The target is an acylphosphatase from Hyphomicrobiales, a small enzyme that hydrolyses acyl phosphates. The binder, a nanobody, sits on a site where a helix lies alongside β-strands.

Target sequence (possibly one domain of the protein): MSDLLTIHVLIEGRVQGVGYRAWCADEAIARDLSGWVRNLKSGAVEAVFSGNKETVSDMLDAVWHGPRFARVRTVNELDVVEPSNGSFEIRDTA

Starting nanobody: EVQLVESGGGLVQPGGSLRLSCAASGFLFFVWGMSWVRQAPGKGLEWVATINYSGTKIDYVDSVKGRFTISRDNAKKSLYLQMNSLRAEDTAVYYCAKGANRNGPLESRGQGTLVTVSS

Here is the predicted structure of the unmutated complex.
């Protein structure tokens, strides 16, 4: 049953300047997920999660909460991207 | 784009039942948790229920426990709310929302479906 999934998301709301990327990376690493997270100049956060389908789905529930001061309004899928491997990373602002 | 279309509302007497449906499109329904929220006339949004992607983790606001049942059909990309033993206090517009977030208001993409419980 362990299917692999890669999902590419745009996270909008009060999500920058509140520790969201560090929180996101910690949560993804704890779940043994690959991928990355970064801020966008628009004020949004962009992320890719790769790993076990169930684990990715659990992570997708978690991103709605974020760290204590985050206020996530939407989480929407973006275009499909290549699966990520290795450690989860925080990438430069784009 | 994410689209969520609620249906199944109507006028019902106290003690009656209704089943709400939510048709989803524009996202990978089977990987996302989902929620029902409601808004009574002149009130703010109230979270009602959440269900995770597989249907194995479910939670309800206390006022509906034992009366409402959330469920999903991933093959049909549909979310459901079976409402039994309805009370006047359940009168509201009901919205489905993407995300299993019970800590704050969730944005709905649809128009909602009105449930009126009245003698």
């Amino acid at each position: 049953m362990s299917d692999l999934l890669t999902i590419h998301v745009l996270i909008e709301g009060r999500v920058q300047g509140v520790g969201y990327r560090a929180w996101c990376a910690d949560e993804a690493i704890a779940r043994d997920l690959s991928g990355w997270v970064r801020n966008l100049k628009s004020g949004a956060v962009e992320a890719v999660f790769s790993g076990n389908k169930e684990t990715v789905s659990d992570m997708l529930d978690a991103v709605w909460h974020g760290p204590r001061f985050a206020r996530v309004r939407t989480v929407n899928e973006l275009d499909v991207v290549e699966p990520s491997n290795g450690s989860f990373e925080i990438r430069d602002t784009a | 784009e994410v689209q969520l279309v609620e249906s199944g509302g109507g006028l019902v007497q106290p003690g009656g039942s209704l089943r709400l449906s939510c048709a989803a499109s524009g996202f990978l329904f089977f990987v996302w948790g989902m929620s029902w929220v409601r808004q009574a006339p002149g009130k703010g949004l109230e979270w009602v229920a959440t269900i995770n992607y597989s249907g194995t983790k479910i939670d309800y606001v206390d006022s509906v426990k034992g009366r409402f049942t959330i469920s999903r059909d991933n093959a049909k990309k549909s979310l459901y709310l079976q409402m039994n033993s309805l009370r006047a206090e359940d009168t509201a517009v009901y919205y489905c929302a993407k995300g299993a977030n019970r800590n704050g208001p969730l944005e709905s993409r649809g128009q909602g479906t009105l449930v009126t419980v009245s003698s």

Numbering is sequential along each chain and follows no antibody scheme. On the target, Leu5, Ile7, Val9, Leu60 and Val75 form a hydrophobic patch, bordered by Lys53, Ser57, Asp61 and Trp64 on the helix and by Arg73 and Glu77 on a strand.

All structures and outcomes here are computed predictions, with nothing measured in a laboratory. Each step alters the template, meaning the best design so far, and is compared with it.

## Step 1: Gly99→Leu/Asn101→Thr

In CDR3, Gly99 grazes target Trp64 and Asn101 rests against it. Replacing both is expected to hurt. Leu99 packs against Trp64 and hydrogen-bonds to it through the backbone, but Thr101 only brushes target His65, and binder Gly33 loses its backbone bond to target Asp61. The added bulk may displace neighbouring loops.

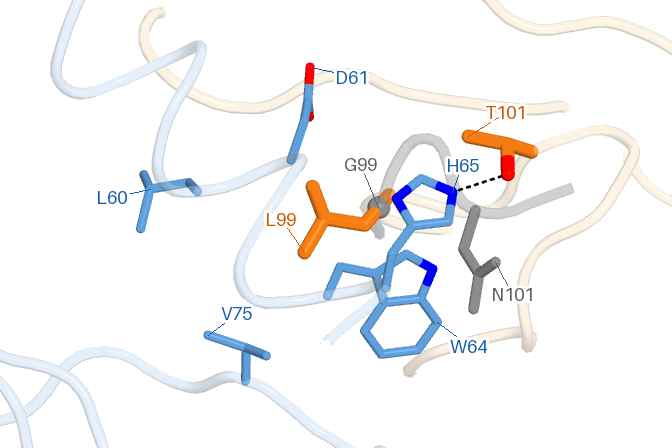
Gly99→Leu/Asn101→Thr, with old side chains gray, new ones orange, and target residues including Asp61, Trp64 and His65 blue. Throughout, dashed lines are the polar contacts of just the one model drawn; the text goes by what most predictions agree on, which may be fewer bonds.

## Step 2: Gly33→Tyr/Tyr53→Phe

Gly33 in CDR1 bonds through its backbone to target Asp61, while Tyr53 in CDR2 lies against target Glu54 and Ser57. The pair comes out behind in the prediction. Phe53 keeps the packing, and Tyr33 hydrogen-bonds to target Asp58 but merely leans on Asp61. Losing either the backbone bond or the Tyr53 hydroxyl could be responsible.

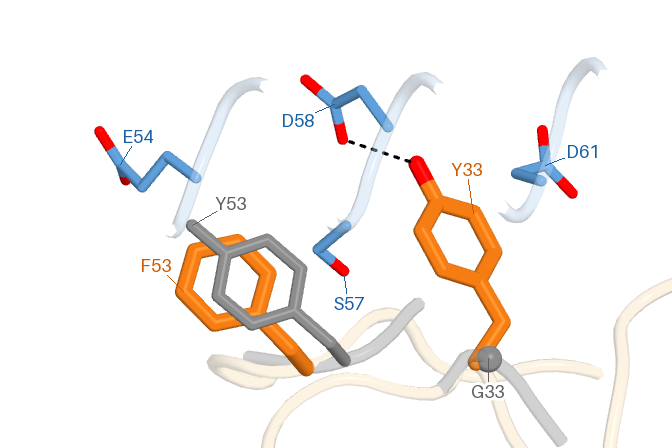
Gly33→Tyr/Tyr53→Phe beside target Glu54, Ser57, Asp58 and Asp61.

## Step 3: Val31→Thr/Tyr53→Arg

Binder Val31 touches target Leu5 and Leu60 and makes a backbone bond to Ser57, which binder Tyr53 also contacts. The predicted effect is strongly negative. No reliable pose emerges, perhaps because a hydroxyl suits the hydrophobic patch poorly or arginine cannot replace the ring.

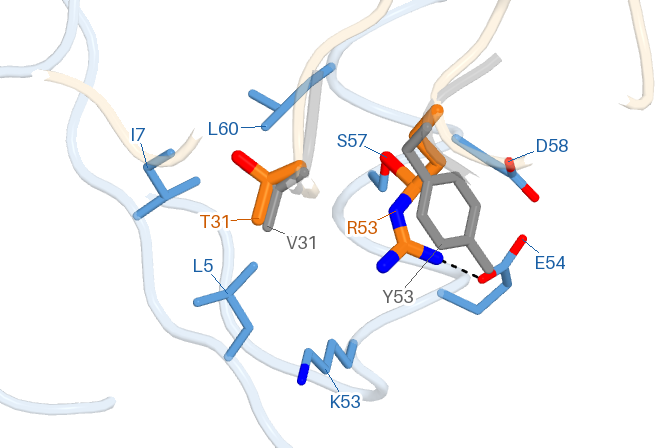
Val31→Thr/Tyr53→Arg with target Leu5, Glu54, Ser57 and Leu60.

## Step 4: Asn52→Tyr/Lys98→Phe

Binder Asn52 hardly reaches target Asp61, whereas binder Lys98 hydrogen-bonds to target Asn76 and the Val75 backbone. These changes are predicted to weaken binding greatly. Tyr52 gains packing against Asp61, but Phe98 only skims target Trp64 and Val75. The lost bonds to the strand are the likelier cost.

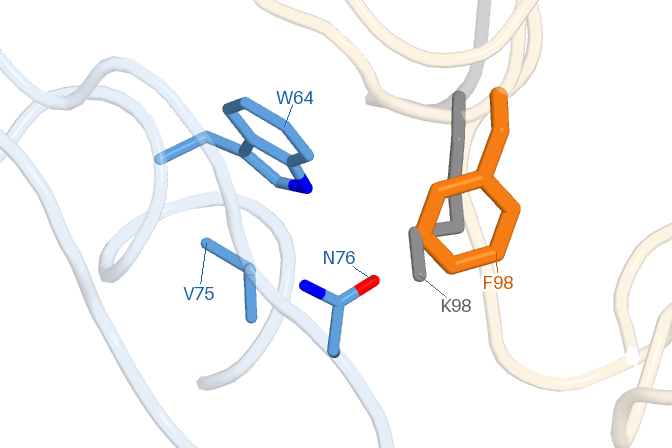
Lys98→Phe near target Trp64, Val75 and Asn76.

## Step 5: Tyr53→His/Lys98→Leu

Binder Tyr53 holds the target's helix, and Lys98 its strand. This variant falls far behind in the prediction. His53 retains only target Ser57, Leu98 finds no lasting partner, and binder Val31 loses its bond to Ser57. Both edges of the interface appear to loosen.

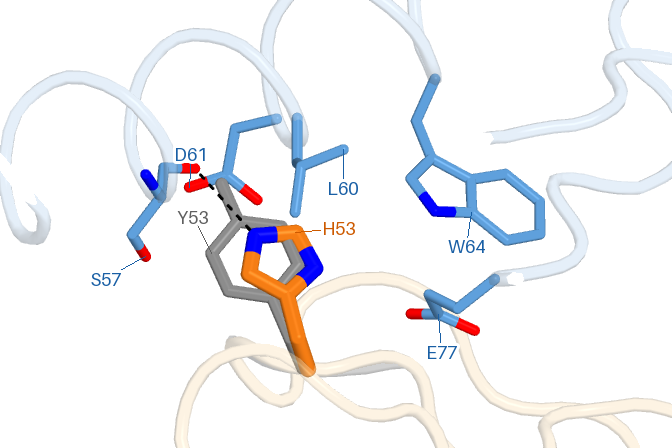
Tyr53→His near target Ser57, Leu60 and Asp61, with the old binder laid onto the new pose.

## Step 6: Trp32→His/Gly33→Ile

Binder Trp32 covers target Ile7, Val9, Leu60, Val75 and Glu77, also hydrogen-bonding to the last, while its neighbour Gly33 bonds to target Asp61. The changes are expected to hurt badly. The nanobody cannot be placed with confidence. Histidine may be too polar for the patch, or isoleucine may crowd the helix.

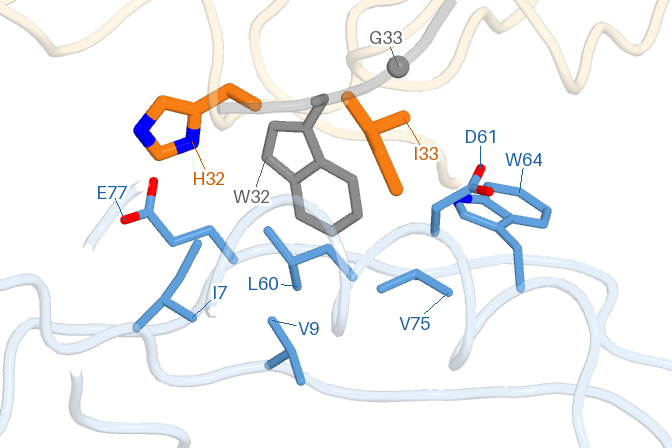
Trp32→His/Gly33→Ile with target Val9, Leu60, Asp61 and Val75.

## Step 7: Leu28→Met/Trp32→Tyr

Binder Leu28 meets target Glu77 through packing and a backbone bond, and binder Trp32 fills the hydrophobic patch. The result is far inferior by the score. With the pose uncertain, contacts cannot explain it, although burying a tyrosine hydroxyl could be costly.

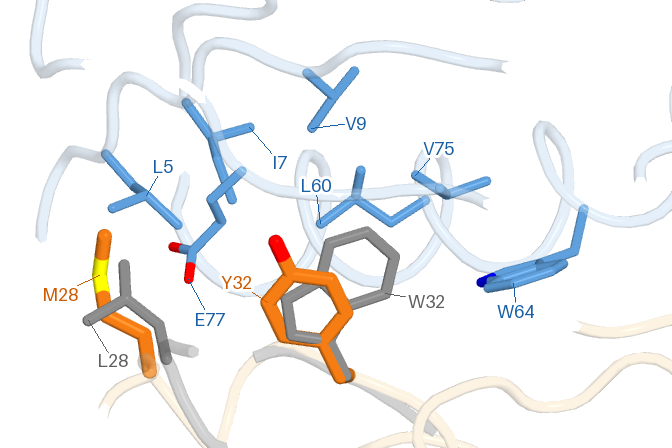
Leu28→Met/Trp32→Tyr with target Ile7, Val9, Leu60 and Glu77.

## Step 8: Tyr53→Gln/Asn103→Leu

Binder Tyr53 rests on target Glu54 and Ser57, and binder Asn103 grazes target His65. Binding is predicted to weaken sharply. Gln53 trades Glu54 for a hydrogen bond to target Asp58, Leu103 gains nothing, and binder Trp32 loses its bond to target Glu77. A flexible amide seems a poor substitute for the ring.

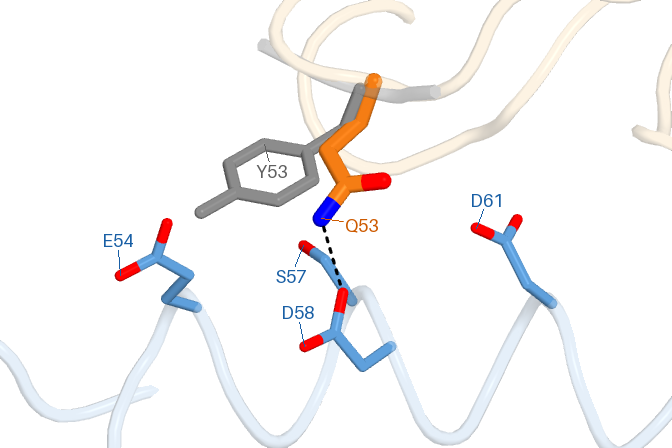
Tyr53→Gln beside target Glu54, Ser57 and Asp58.

## Step 9: Leu28→Arg/Leu106→Asn

Binder Leu28 lies against target Glu77, while Leu106 in CDR3 has no stable contact. The pair comes out ahead in the prediction and becomes the template. Arg28 forms a salt bridge with Glu77, and Asn106 settles against target Trp64.

Elsewhere, binder Tyr53 reaches target Lys53, and binder Glu107 pairs backbones with target Arg73, though binder Val31 and Trp32 release target Leu60 and Glu77, respectively. Charge pairing, a better seated CDR3 or both may account for the gain.

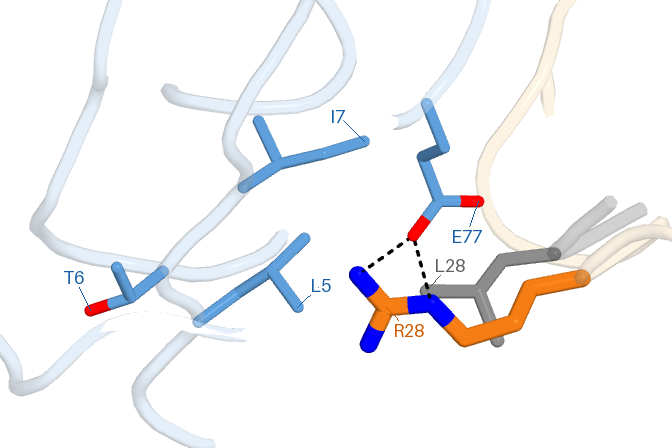
Leu28→Arg near target Leu5, Thr6, Ile7 and Glu77.

## Step 10: Arg28→Asp/Glu107→Tyr

Binder Arg28 and Glu107 form salt bridges with target Glu77 and Arg73, respectively. Replacing them has a large negative predicted effect. Asp28 pairs with target Lys53 instead, Tyr107 only packs against target Arg73 and Thr74, and binder Lys98 loses its bond to target Val75. The new bridge probably cannot repay the loosened hold on the strand.

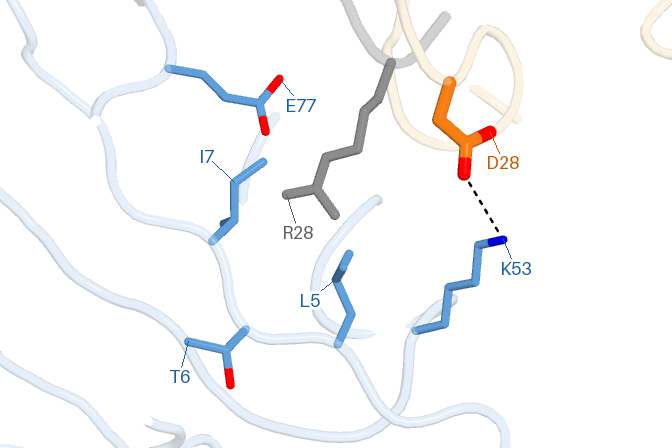
Arg28→Asp with target Lys53 and Glu77.

## Step 11: Gly33→Ser/Tyr53→Leu

In this template Gly33 just brushes target Asp61, and binder Tyr53 spans target Lys53, Glu54 and Ser57. The variant is inferior by the score. Ser33 hydrogen-bonds to Asp61, but neither Leu53 nor binder Phe30 now touches Lys53. The lost packing may outweigh the new bond.

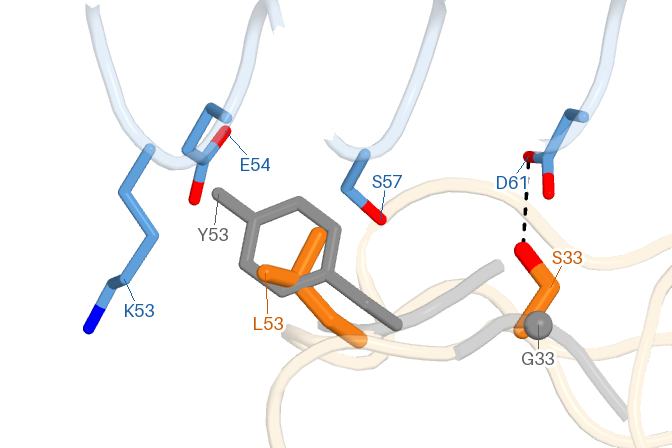
Gly33→Ser/Tyr53→Leu beside target Lys53, Glu54, Ser57 and Asp61.

## Step 12: Tyr53→Glu/Asn106→Ile

Binder Tyr53 sits on the helix, and Asn106 on target Trp64. These changes are expected to hurt severely. No dependable pose results. Target Glu54 and Asp58 might repel the glutamate, though the isoleucine could also contribute.

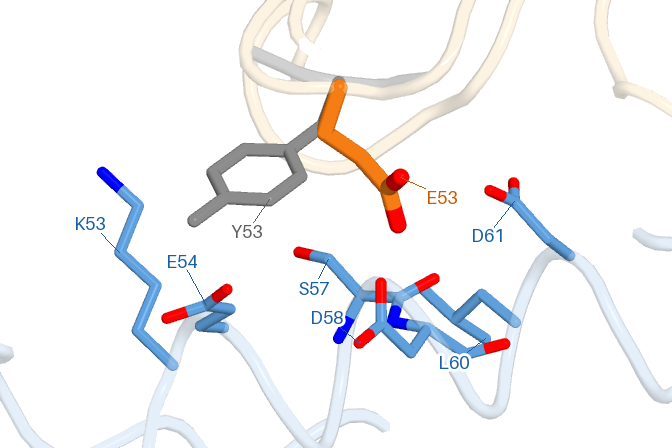
Tyr53→Glu near target Lys53, Glu54 and Asp58, with the variant laid onto the earlier design's pose.

## Step 13: Phe30→Asp

Phe30 in CDR1 leans on target Lys53. This change is predicted to strengthen binding and joins the template. Asp30 makes a salt bridge with the same lysine. Because the change stands alone, the credit is its own, and the likely reason is that a carboxylate complements the positive charge better than a ring does.

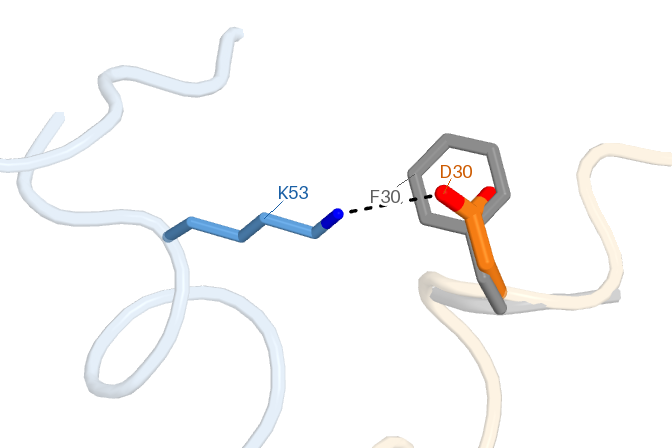
Phe30→Asp beside target Lys53.

## Step 14: Trp32→Ser

In the current template, Trp32 covers the hydrophobic patch and again bonds to target Glu77. Serine comes out behind in the prediction. It makes no persistent contact, although binder Gly33 regains its bond to target Asp61. So small a side chain presumably leaves the patch uncovered.

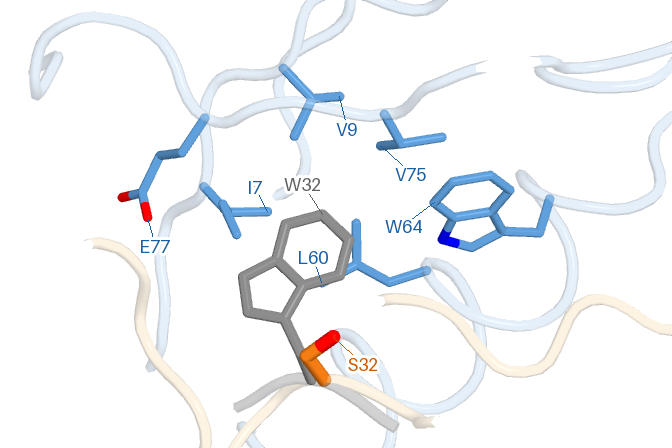
Trp32→Ser among target Ile7, Val9, Leu60, Val75 and Glu77.

## Step 15: Trp32→Phe/Lys98→Asn

Binder Trp32 occupies the patch, and Lys98 bonds to target Val75 and Asn76. The prediction is essentially unchanged, so the template stays. Phe32 contacts target Val9, Leu60 and Glu77, binder Val31 picks up target Ile7, and Asn98 keeps the bond to the Val75 backbone. A nonpolar ring and a hydrogen-bond donor apparently preserve the main roles of these positions.

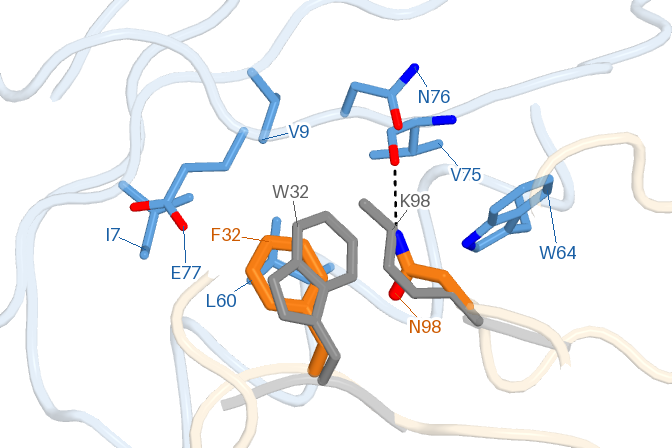
Trp32→Phe/Lys98→Asn with target Val9, Leu60, Val75 and Asn76.

## Step 16: Arg28→Asn/Tyr53→Ser

Binder Arg28 engages target Glu77 and the Thr6 backbone, while binder Tyr53 lies along the helix. The predicted effect is heavily negative. Asn28 scarcely reaches Glu77, Ser53 swaps the ring's packing for a backbone bond to target Asp61, and binder Asp30 loses its salt bridge. Shortening both side chains may let the loops shift.

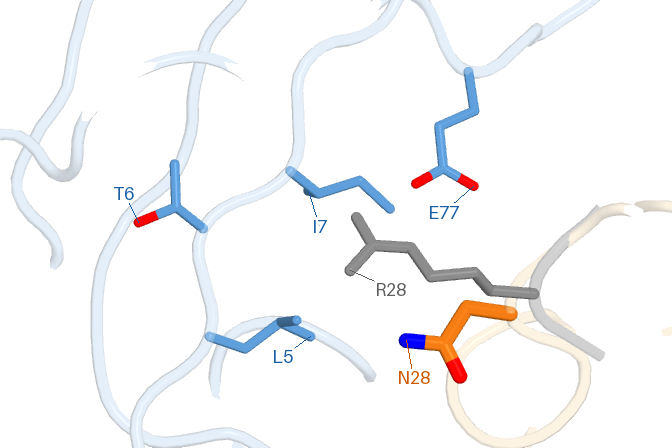
Arg28→Asn near target Thr6 and Glu77.

## Step 17: Trp32→Val/Tyr53→Gln

The binder's Trp32 and Tyr53 cover the patch and the helix, respectively. Without them the design is far inferior by the score. Its placement is unresolved, plausibly because too much aromatic packing disappears at once.

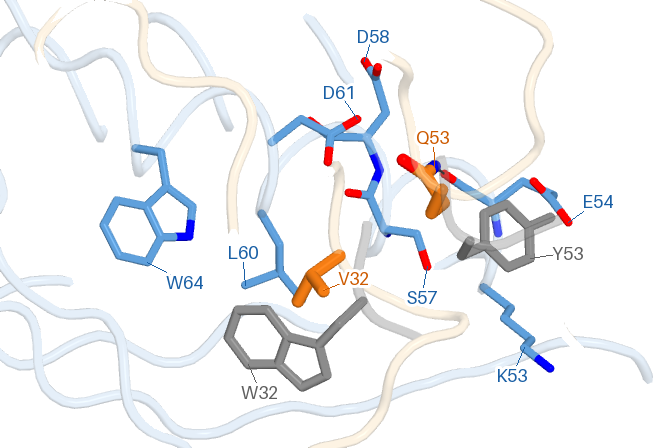
Trp32→Val/Tyr53→Gln with target Lys53, Glu54, Ser57 and Leu60.

## Step 18: Arg28→Ile/Asp30→Phe

Binder Arg28 and Asp30 pair with target Glu77 and Lys53, respectively. The hydrophobic replacements are expected to hurt. Both pack against the same partners, and Ile28 adds a backbone bond to Glu77, but the salt bridges vanish, as does one between binder Lys57 and target Asp58. Reversing step 13 probably explains at least part of the loss.

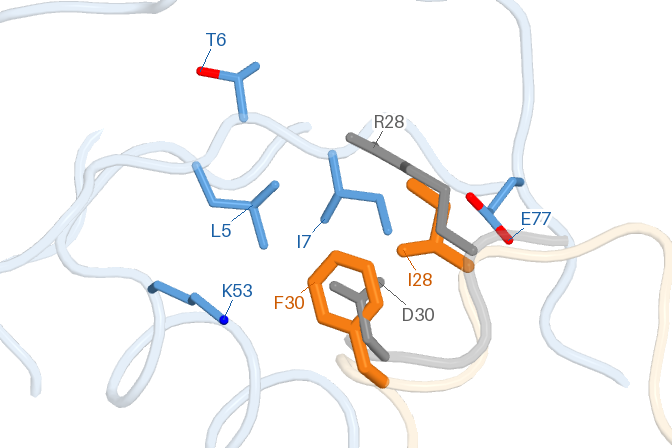
Arg28→Ile/Asp30→Phe beside target Lys53 and Glu77.

## Step 19: Arg28→Thr/Pro105→Tyr

Binder Arg28 holds target Glu77 and Thr6, while Pro105 in CDR3 only skims target Val72 and Arg73. The predicted effect is positive, and both changes are kept. Thr28 hydrogen-bonds to Glu77 through backbone and side chain, and Tyr105 packs against and hydrogen-bonds to target Arg71.

Binder Gly33 recovers its bond to target Asp61, while binder Trp32 and Lys57 lose target Ile7 and Asp58, respectively. A longer hold on the strand may outweigh the lost salt bridges, but neither change is tested alone.

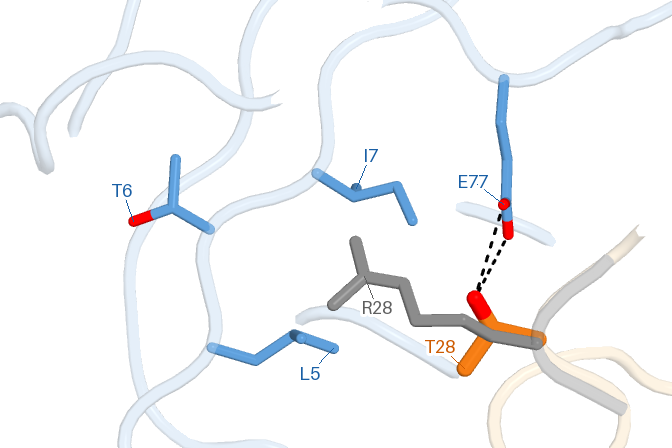
Arg28→Thr near target Leu5, Thr6, Ile7 and Glu77.

## What the predictions favor

The best design carries Leu28→Thr/Phe30→Asp/Pro105→Tyr/Leu106→Asn. It comes out far ahead of the start in the prediction, with a confidently modelled interface.

Final nanobody: EVQLVESGGGLVQPGGSLRLSCAASGFTFDVWGMSWVRQAPGKGLEWVATINYSGTKIDYVDSVKGRFTISRDNAKKSLYLQMNSLRAEDTAVYYCAKGANRNGYNESRGQGTLVTVSS

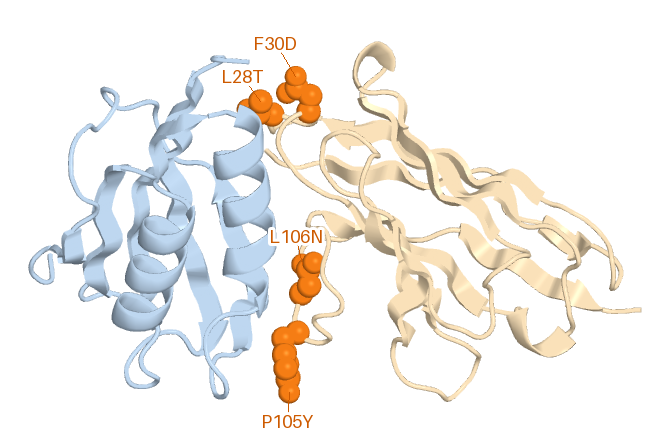
The final complex, with the target pale blue, the binder pale orange, and side chains that differ from the start as orange spheres.

At the centre, the predictions favor a large hydrophobic ring at binder position 32: tryptophan, or phenylalanine as tested alongside Asn98. Val31 adds packing beside it. Along the helix they favor Asp30 opposite target Lys53, the only gain traced to a single change, together with Tyr53 over target Glu54 and Ser57 and Gly33 next to target Asp61. Binder Asn101 and Asn106 rest on target Trp64.

Along the strand, the favored side chains have specific polar partners. Binder position 28 takes threonine or arginine for target Glu77, and position 98 a donor for the target's Val75 backbone. Binder Tyr105 and Glu107 meet target Arg71 and Arg73, respectively.

The predictions argue against small or more polar residues at binder position 32, hydrophobic ones at 98, added bulk at 33, and replacing Tyr53. Most of these warnings come from paired changes, so they apply more firmly to the combinations tried than to any one residue.